# Reading a minibinder's interface with RuvC

The target is RuvC from Chloroflexota, an endonuclease that cuts Holliday junctions in DNA. The site is mostly helical, with a short stretch of strand and some loops alongside.

Target sequence: MRVLGIDPGTLQLGYGLIEEVQGRLHVYDFGTLKFRSSLPMEQRLYQIYSHLLNMVSVLNPDEVAIEEPFMGQGDSQYVSPAFAVGQAQAAVLIASASQGIPIFRYSPSQVKSSVADHGSASKEQVQTMVKLILSLSEPPKPFDASDALAIALCHLRQRAITNLIDTST

Starting minibinder, 63 residues: RRKISKEEFASIFYDVIDYIKEELGFDKEEVLKNAPEDPEESRQFVILFRFYLTFFLSDFLSQ

This is the structural model for those sequences.
Amino acid sequence: MRVLGIDPGTLQLGYGLIEEVQGRLHVYDFGTLKFRSSLPMEQRLYQIYSHLLNMVSVLNPDEVAIEEPFMGQGDSQYVSPAFAVGQAQAAVLIASASQGIPIFRYSPSQVKSSVADHGSASKEQVQTMVKLILSLSEPPKPFDASDALAIALCHLRQRAITNLIDTST
Amino acid sequence: RRKISKEEFASIFYDVIDYIKEELGFDKEEVLKNAPEDPEESRQFVILFRFYLTFFLSDFLSQ
Repeated sequence: MRVLGIDPGTLQLGYGLIEEVQGRLHVYDFGTLKFRSSLPMEQRLYQIYSHLLNMVSVLNPDEVAIEEPFMGQGDSQYVSPAFAVGQAQAAVLIASASQGIPIFRYSPSQVKSSVADHGSASKEQVQTMVKLILSLSEPPKPFDASDALAIALCHLRQRAITNLIDTST
Repeated sequence: RRKISKEEFASIFYDVIDYIKEELGFDKEEVLKNAPEDPEESRQFVILFRFYLTFFLSDFLSQ
């Protein structure tokens, strides 16, 4: 099972590809995509879509896992980081859907609870646990790449939990 | 619907401990020995163990 984790953003987007085989985890790739802040939003979204299509073609994931935007208090009509993240997410959703790849969404607290044991874990705590779980020689950098790997791990663990429930019932 | 015997669960339990030691470099005995001065390492071991126990159990029941 190959899972592509995505930490969406319109200026920087994290990605991480993890394969699980018989309980063993292997990292194939991780990193970030960076977009020029001087580009209009629609051009940055097009670049996200285009890069996602290429990543799917090259990396051949079975599933995509993506983090949902943090939804703040009800002033959504004002510009917030969650709005921009939601736009980046939409570009990823469209690219993945166009290739027939199932997409799974996780809240920030689900991801943190899964890899770091509490929903309010720091980025440093998440990064440390990602390094340890994946047996990496160095902490994955930057935090967006670490978060993308954490999203992929969260999905893989949720798949395992779902399988336990289904086979136990 | 498959159930896990006490013996099978114990075997999987030790397989996870061995995997964390051999593949991830966390020796349970060393971590516990150091826990009074380094409780964070003990916390990290518990997270690793719970994380991988989920995978090993899932894999076992899928066979």

Nothing here is measured: every structure and outcome is a computed prediction.

The binder meets the site mainly through its third helix. Each round tests substitutions in the best design so far, called the parent sequence.

## Round 1: F55L

Is F55L predicted to weaken the interaction?

Result: No, the predicted interaction tightens greatly.

In the binder's third helix, Phe55 touches the target's Glu20, Gly23, Leu25, Leu156, Arg157 and Ala160. Leucine keeps only Gly23 and Leu25. Since less contact does better, the ring may be too bulky for this spot. F55L joins the parent sequence.

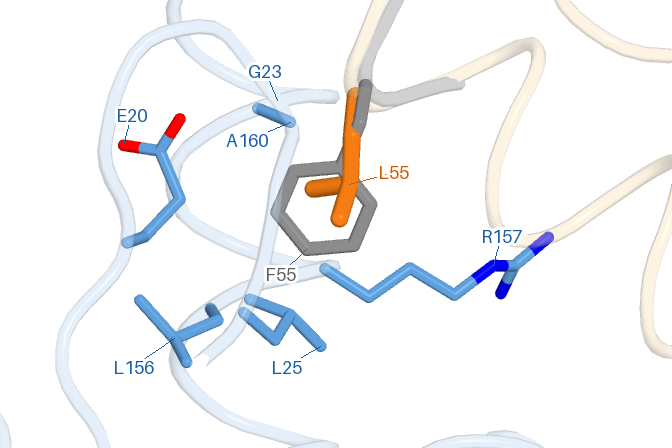
F55L near target Glu20, Gly23, Leu25, Leu156, Arg157 and Ala160, with the old side chain gray, the new one orange and target residues blue. Dashes in these pictures mark polar contacts in a single prediction; a bond that most other predictions lack is treated as absent in the text.

## Round 2: F56R

Would F56R make modelled binding worse or better?

Result: Neither, so Phe56 stays.

The binder's Phe56 lies against target Gly23 and Arg24. Arginine adds a hydrogen bond to the Gly23 backbone but brings its positive charge near Arg24, while binder Arg43 and Leu55 lose target contacts. Gains and costs may cancel.

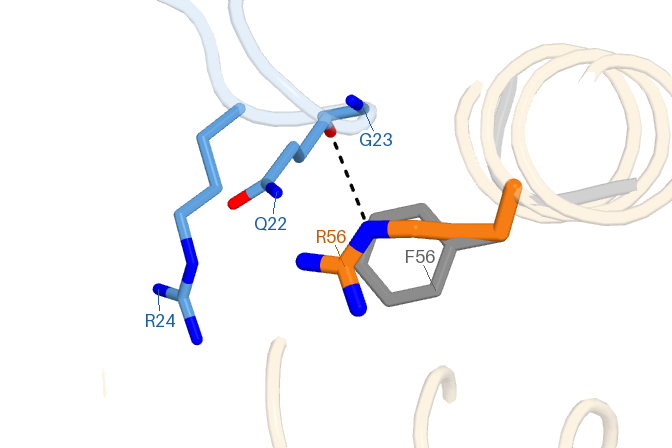
F56R beside target Gln22, Gly23 and Arg24.

## Round 3: L61I

Is predicted binding enhanced by L61I?

Result: No, it is essentially unaltered.

Near the end of the third helix, Leu61 rests on target Leu164. Isoleucine, similarly hydrophobic, also reaches target Thr167, though binder Arg43 loses its hydrogen bond to target Ala116. The parent keeps leucine.

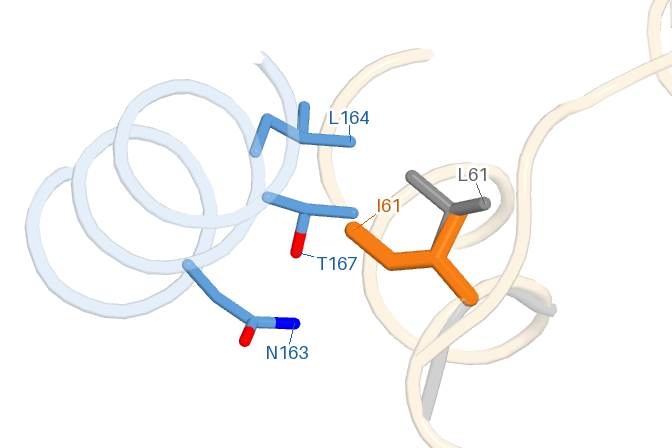
L61I with target Asn163, Leu164 and Thr167.

## Round 4: D59G

Where does the prediction place D59G: stronger binder, weaker binder or no change?

Result: No change.

The binder's Asp59 leans on Gln22 in a target loop. Glycine, lacking a side chain, hardly reaches it, suggesting that this contact contributes little. Asp59 is retained.

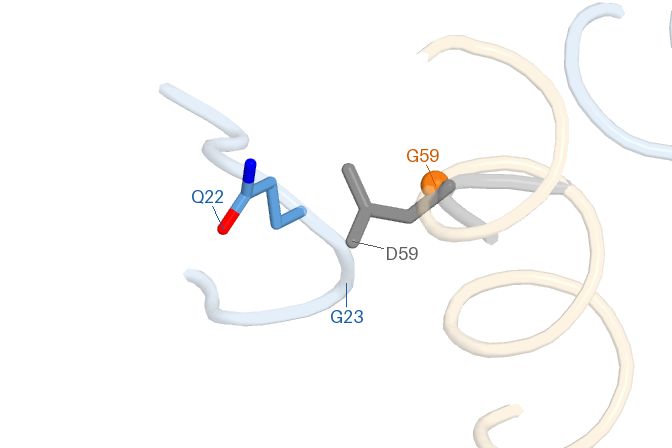
D59G next to target Gln22 and Gly23.

## Round 5: R50L

If built, would R50L be expected to outbind the parent sequence?

Result: Probably not; it is predicted to fall far short.

Arg50, in the third helix, forms a salt bridge with target Asp117. Uncharged leucine cannot, and the binder shifts, placing Leu50 against target Gln89, Ala90 and Leu93. Binder Arg1, Leu24 and Phe26 also lose contacts. The charge pair appears to hold the binder in position, and Arg50 stays.

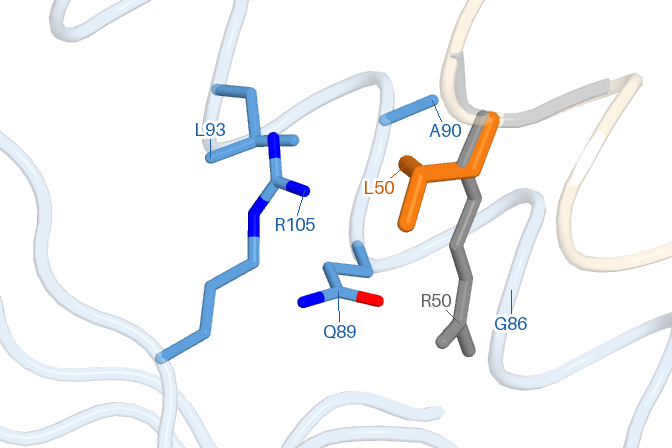
R50L near target Gln89, Ala90 and Leu93, with the parent binder laid onto the new pose.

## Round 6: Y19W

Does Y19W weaken the modelled interaction?

Result: No, it is essentially unaffected.

In the binder's first helix, Tyr19 lies against target Arg24. Tryptophan does the same, and either flat ring can suit an arginine side chain. The larger one is not adopted.

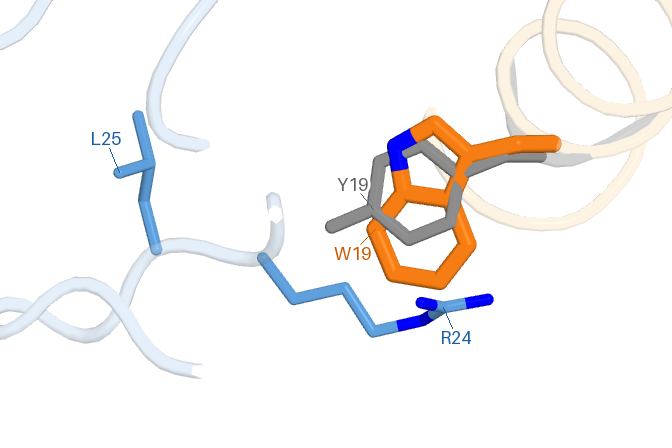
Y19W beside target Arg24 and Leu25.

## Round 7: L24Y

Would L24Y be predicted to bind worse or better?

Result: Worse.

Leu24, in the first helix, touches target Ser135. Tyrosine instead meets target Leu132 and Ile133 and hydrogen-bonds to the Ile133 backbone. Meanwhile, binder Tyr52 stops packing against Ile133, and binder Leu48 loses target Met129. The new ring may disrupt more useful packing than it supplies, and leucine remains.

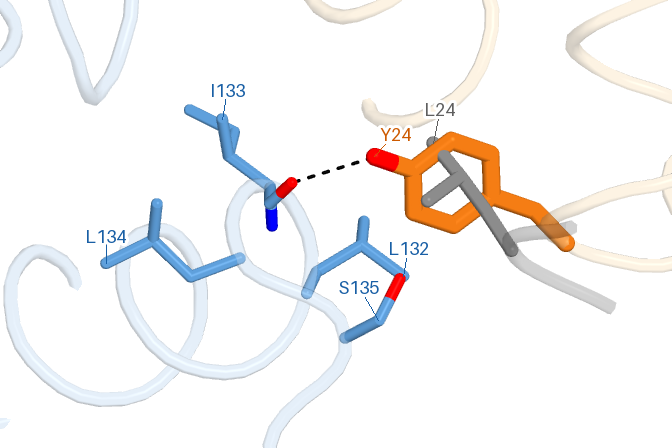
L24Y among target Leu132, Ile133, Leu134 and Ser135.

## Round 8: I20V

Does I20V enhance computed binding?

Result: Yes, it is enhanced.

Neither isoleucine nor valine at this first-helix position touches the target steadily, so contacts do not explain the gain. The smaller side chain might help the binder's own helices settle together. I20V enters the parent sequence.

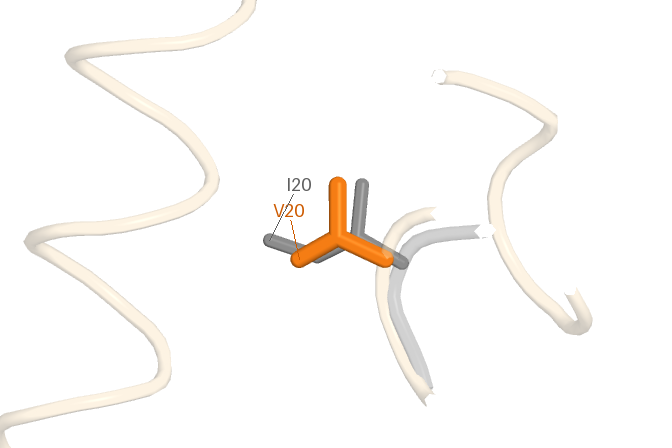
I20V, with no target residue close enough to be drawn.

## Round 9: Y19F

Is Y19F predicted to be a stronger binder, a weaker one or unchanged?

Result: Unchanged.

Phenylalanine at binder position 19 preserves the packing against target Arg24, so tyrosine's hydroxyl seems dispensable. The parent keeps Tyr19.

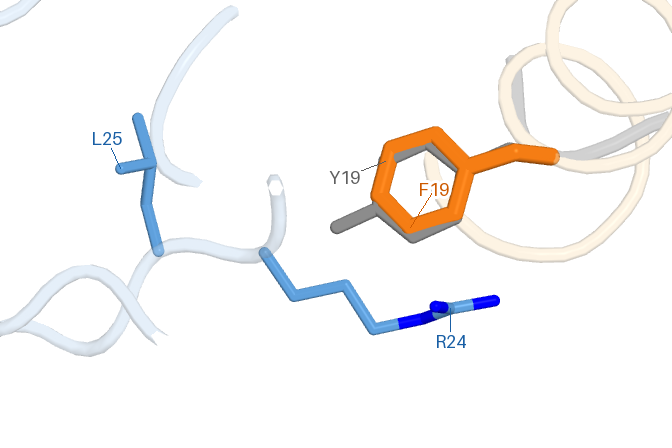
Y19F beside target Arg24 and Leu25.

## Round 10: I47Y, F56H, L57I and S58W

Would a variant with I47Y, F56H, L57I and S58W beat the parent sequence?

Result: Probably not; its predicted binding is far poorer.

In the parent's third helix, Ile47 contacts target Ala116, Asp117 and Met129, Phe56 touches Gly23, and Leu57 touches Leu164. Binder Ser58 sits against target Ala160 and Leu164 and hydrogen-bonds to Asn163. The variant has no reliable placement and is dropped. Large rings at 47 and 58 could crowd the interface, but no single substitution can be blamed.

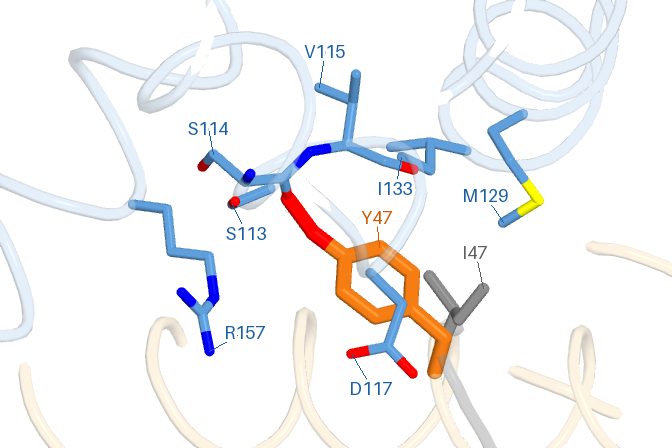
I47Y with nearby target residues, including Asp117, Met129, Ile133 and Arg157.

## Round 11: S58A

Is S58A expected to weaken the interaction?

Result: No, the predicted interaction is about the same.

Alanine at binder position 58 still meets target Ala160 and Leu164, but the hydrogen bonds from binder positions 58 and 62 to target Asn163 disappear. A small side chain may matter more here than those bonds. Ser58 stays.

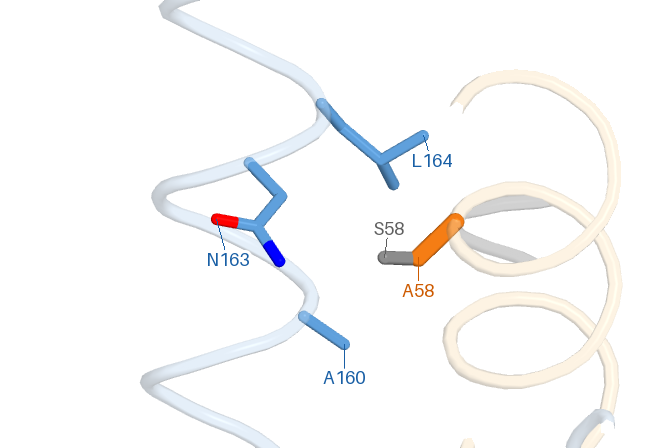
S58A with target Ala160, Asn163 and Leu164.

## Round 12: Y19W

With Val20 now in the binder, would Y19W make predicted binding worse or better?

Result: Neither.

Tryptophan again takes over tyrosine's contact with target Arg24, with no apparent benefit from its larger surface. The parent sequence stands.

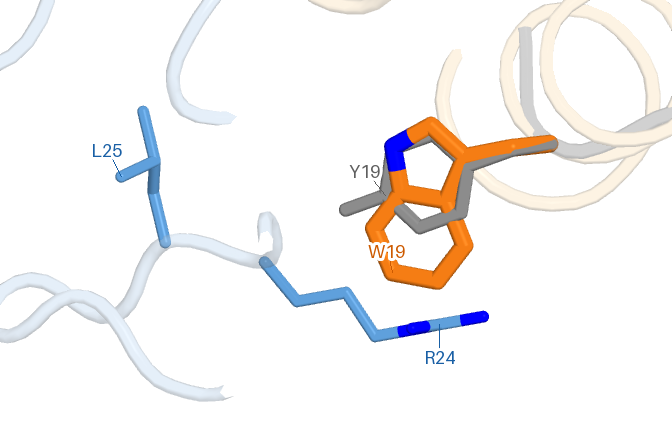
Y19W with target Arg24 and Leu25.

## Round 13: V16Y, L24G, K28Y and Y52R

Do V16Y, L24G, K28Y and Y52R together enhance modelled binding?

Result: No, it is greatly diminished.

In the parent, Val16 and Lys28 make no lasting target contact, and Leu24 touches target Ser135. Binder Tyr52 lies against target Leu25 and Ile133 and hydrogen-bonds to the Ile133 backbone. The variant cannot be placed with confidence and is discarded. Arginine may suit that hydrophobic patch poorly, and glycine may loosen the first helix, but these effects cannot be separated.

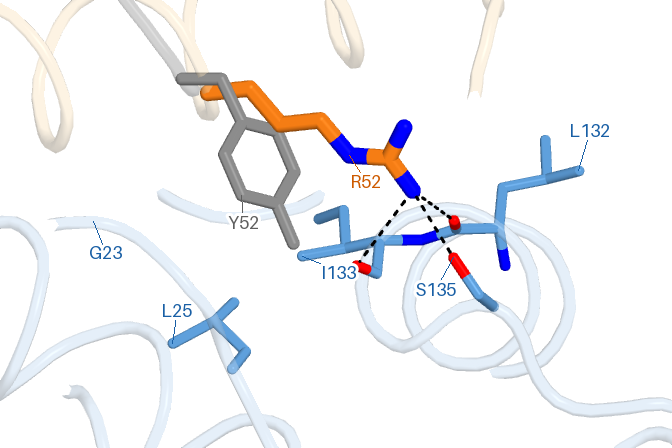
Y52R near target Gly23, Leu25, Leu132, Ile133 and Ser135.

## Round 14: Y19E

How does Y19E sort in the prediction: stronger, weaker or no change?

Result: Much weaker.

Although opposite in charge to target Arg24, the binder's Glu19 scarcely reaches it, and binder Glu23 forms a salt bridge there instead. Binder Glu23 and Leu24 lose contacts with target Ser135, and Phe26 leaves target Leu132. Since tyrosine, phenylalanine and tryptophan perform alike, a ring probably helps seat the first helix. Tyr19 stays.

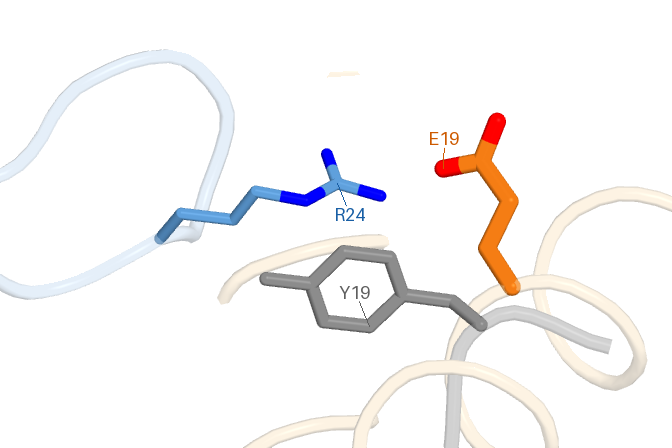
Y19E near target Arg24, with the parent binder laid onto the new pose.

## Round 15: Q44M

Would Q44M be expected to bind better than the parent sequence?

Result: Probably not; they are predicted to be even.

Early in the third helix, Gln44 rests on target Met129 and Leu132. Methionine keeps the same partners, and its more hydrophobic side chain brings no evident advantage. Glutamine is kept.

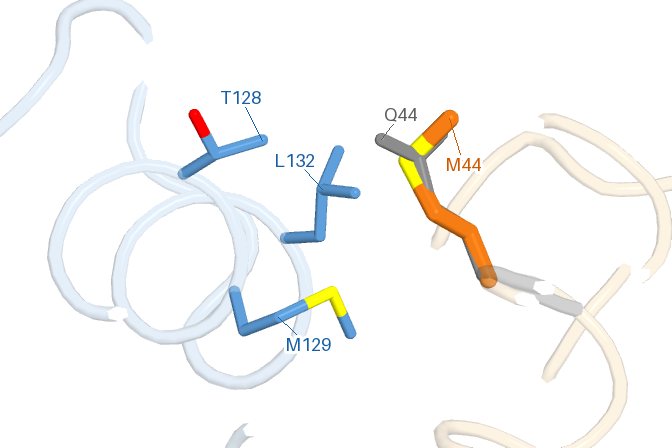
Q44M with target Thr128, Met129 and Leu132.

## Round 16: Y14D, V16T, Y19F and L61V

Do Y14D, V16T, Y19F and L61V together weaken the predicted interaction?

Result: No, it tightens.

Binder positions 14 and 16 become more polar, with no steady target contact before or after. Phe19 maintains the contact with target Arg24, and Val61 those with Leu164 and Thr167. The contacts leave the gain unexplained. Y19F alone makes no difference in round 9, and the others are not tested singly, so the credit goes to the set. All four are carried forward.

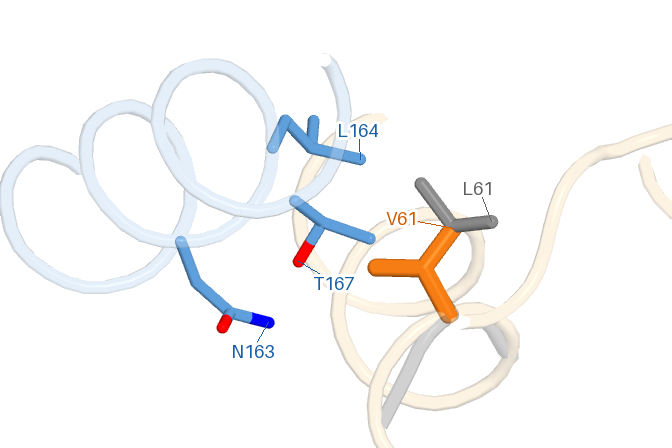
L61V with target Asn163, Leu164 and Thr167.

## Round 17: F56D, L57M, V61A and S62D

Would F56D, L57M, V61A and S62D together make computed binding worse or better?

Result: Far worse.

In the parent, Phe56 touches target Gly23, Leu57 and Val61 cover target Leu164, and Ser62 hydrogen-bonds to target Asn163. No dependable pose emerges for the variant. Added negative charge and reduced hydrophobic cover are both possible causes. None of these substitutions is kept.

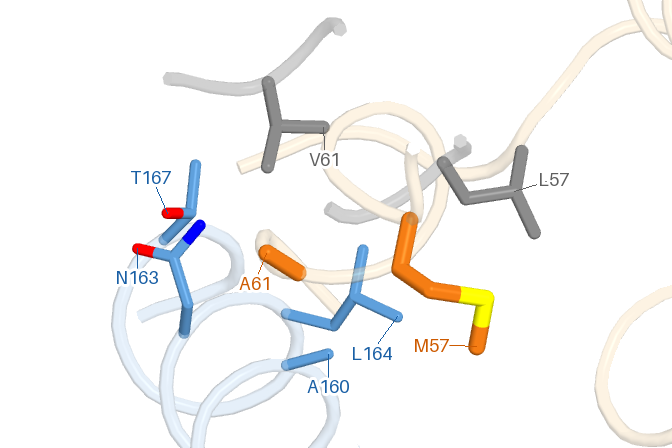
L57M and V61A near target Ala160, Asn163, Leu164 and Thr167, with the variant laid onto the parent's pose.

## What this target wants

The best design comes from round 16 and carries Y14D, V16T, Y19F, I20V, F55L and L61V. It has a confidently modelled interface and is predicted to bind far better than the start.

Final sequence: RRKISKEEFASIFDDTIDFVKEELGFDKEEVLKNAPEDPEESRQFVILFRFYLTLFLSDFVSQ

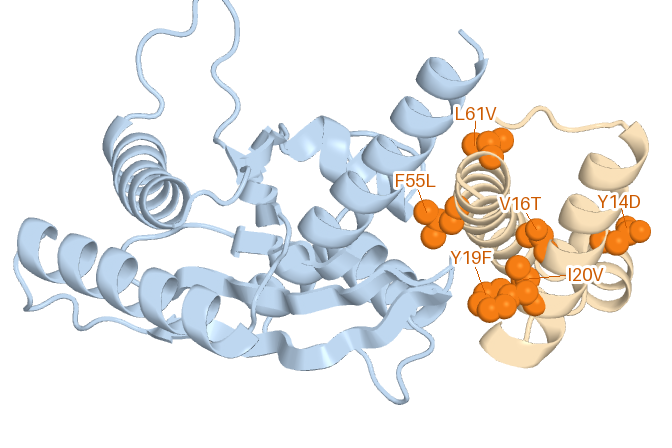
The whole final complex, with the target pale blue, the binder pale orange and side chains that differ from the start as orange spheres.

The predictions favor a binder helix with a hydrophobic face. Its Ile47, Leu48, Phe51 and Tyr52 together cover target Met129, Leu132, Ile133, Leu153 and Leu25, while its Leu57 and Val61 cover Leu164. These contacts persist in the best design, though their individual worth is not isolated.

Single substitutions give firmer guidance. The predictions favor arginine at binder position 50 to pair with target Asp117, leucine over phenylalanine at 55, an aromatic ring at 19 against target Arg24, and valine over isoleucine at 20. Serine and alanine both suit 58, and positions 44, 56, 59 and 61 tolerate the single changes tried.

They argue against removing the Arg50 salt bridge, replacing the ring at 19 with glutamate, or putting tyrosine at 24. Extra contacts or hydrogen bonds alone do not ensure better predicted binding.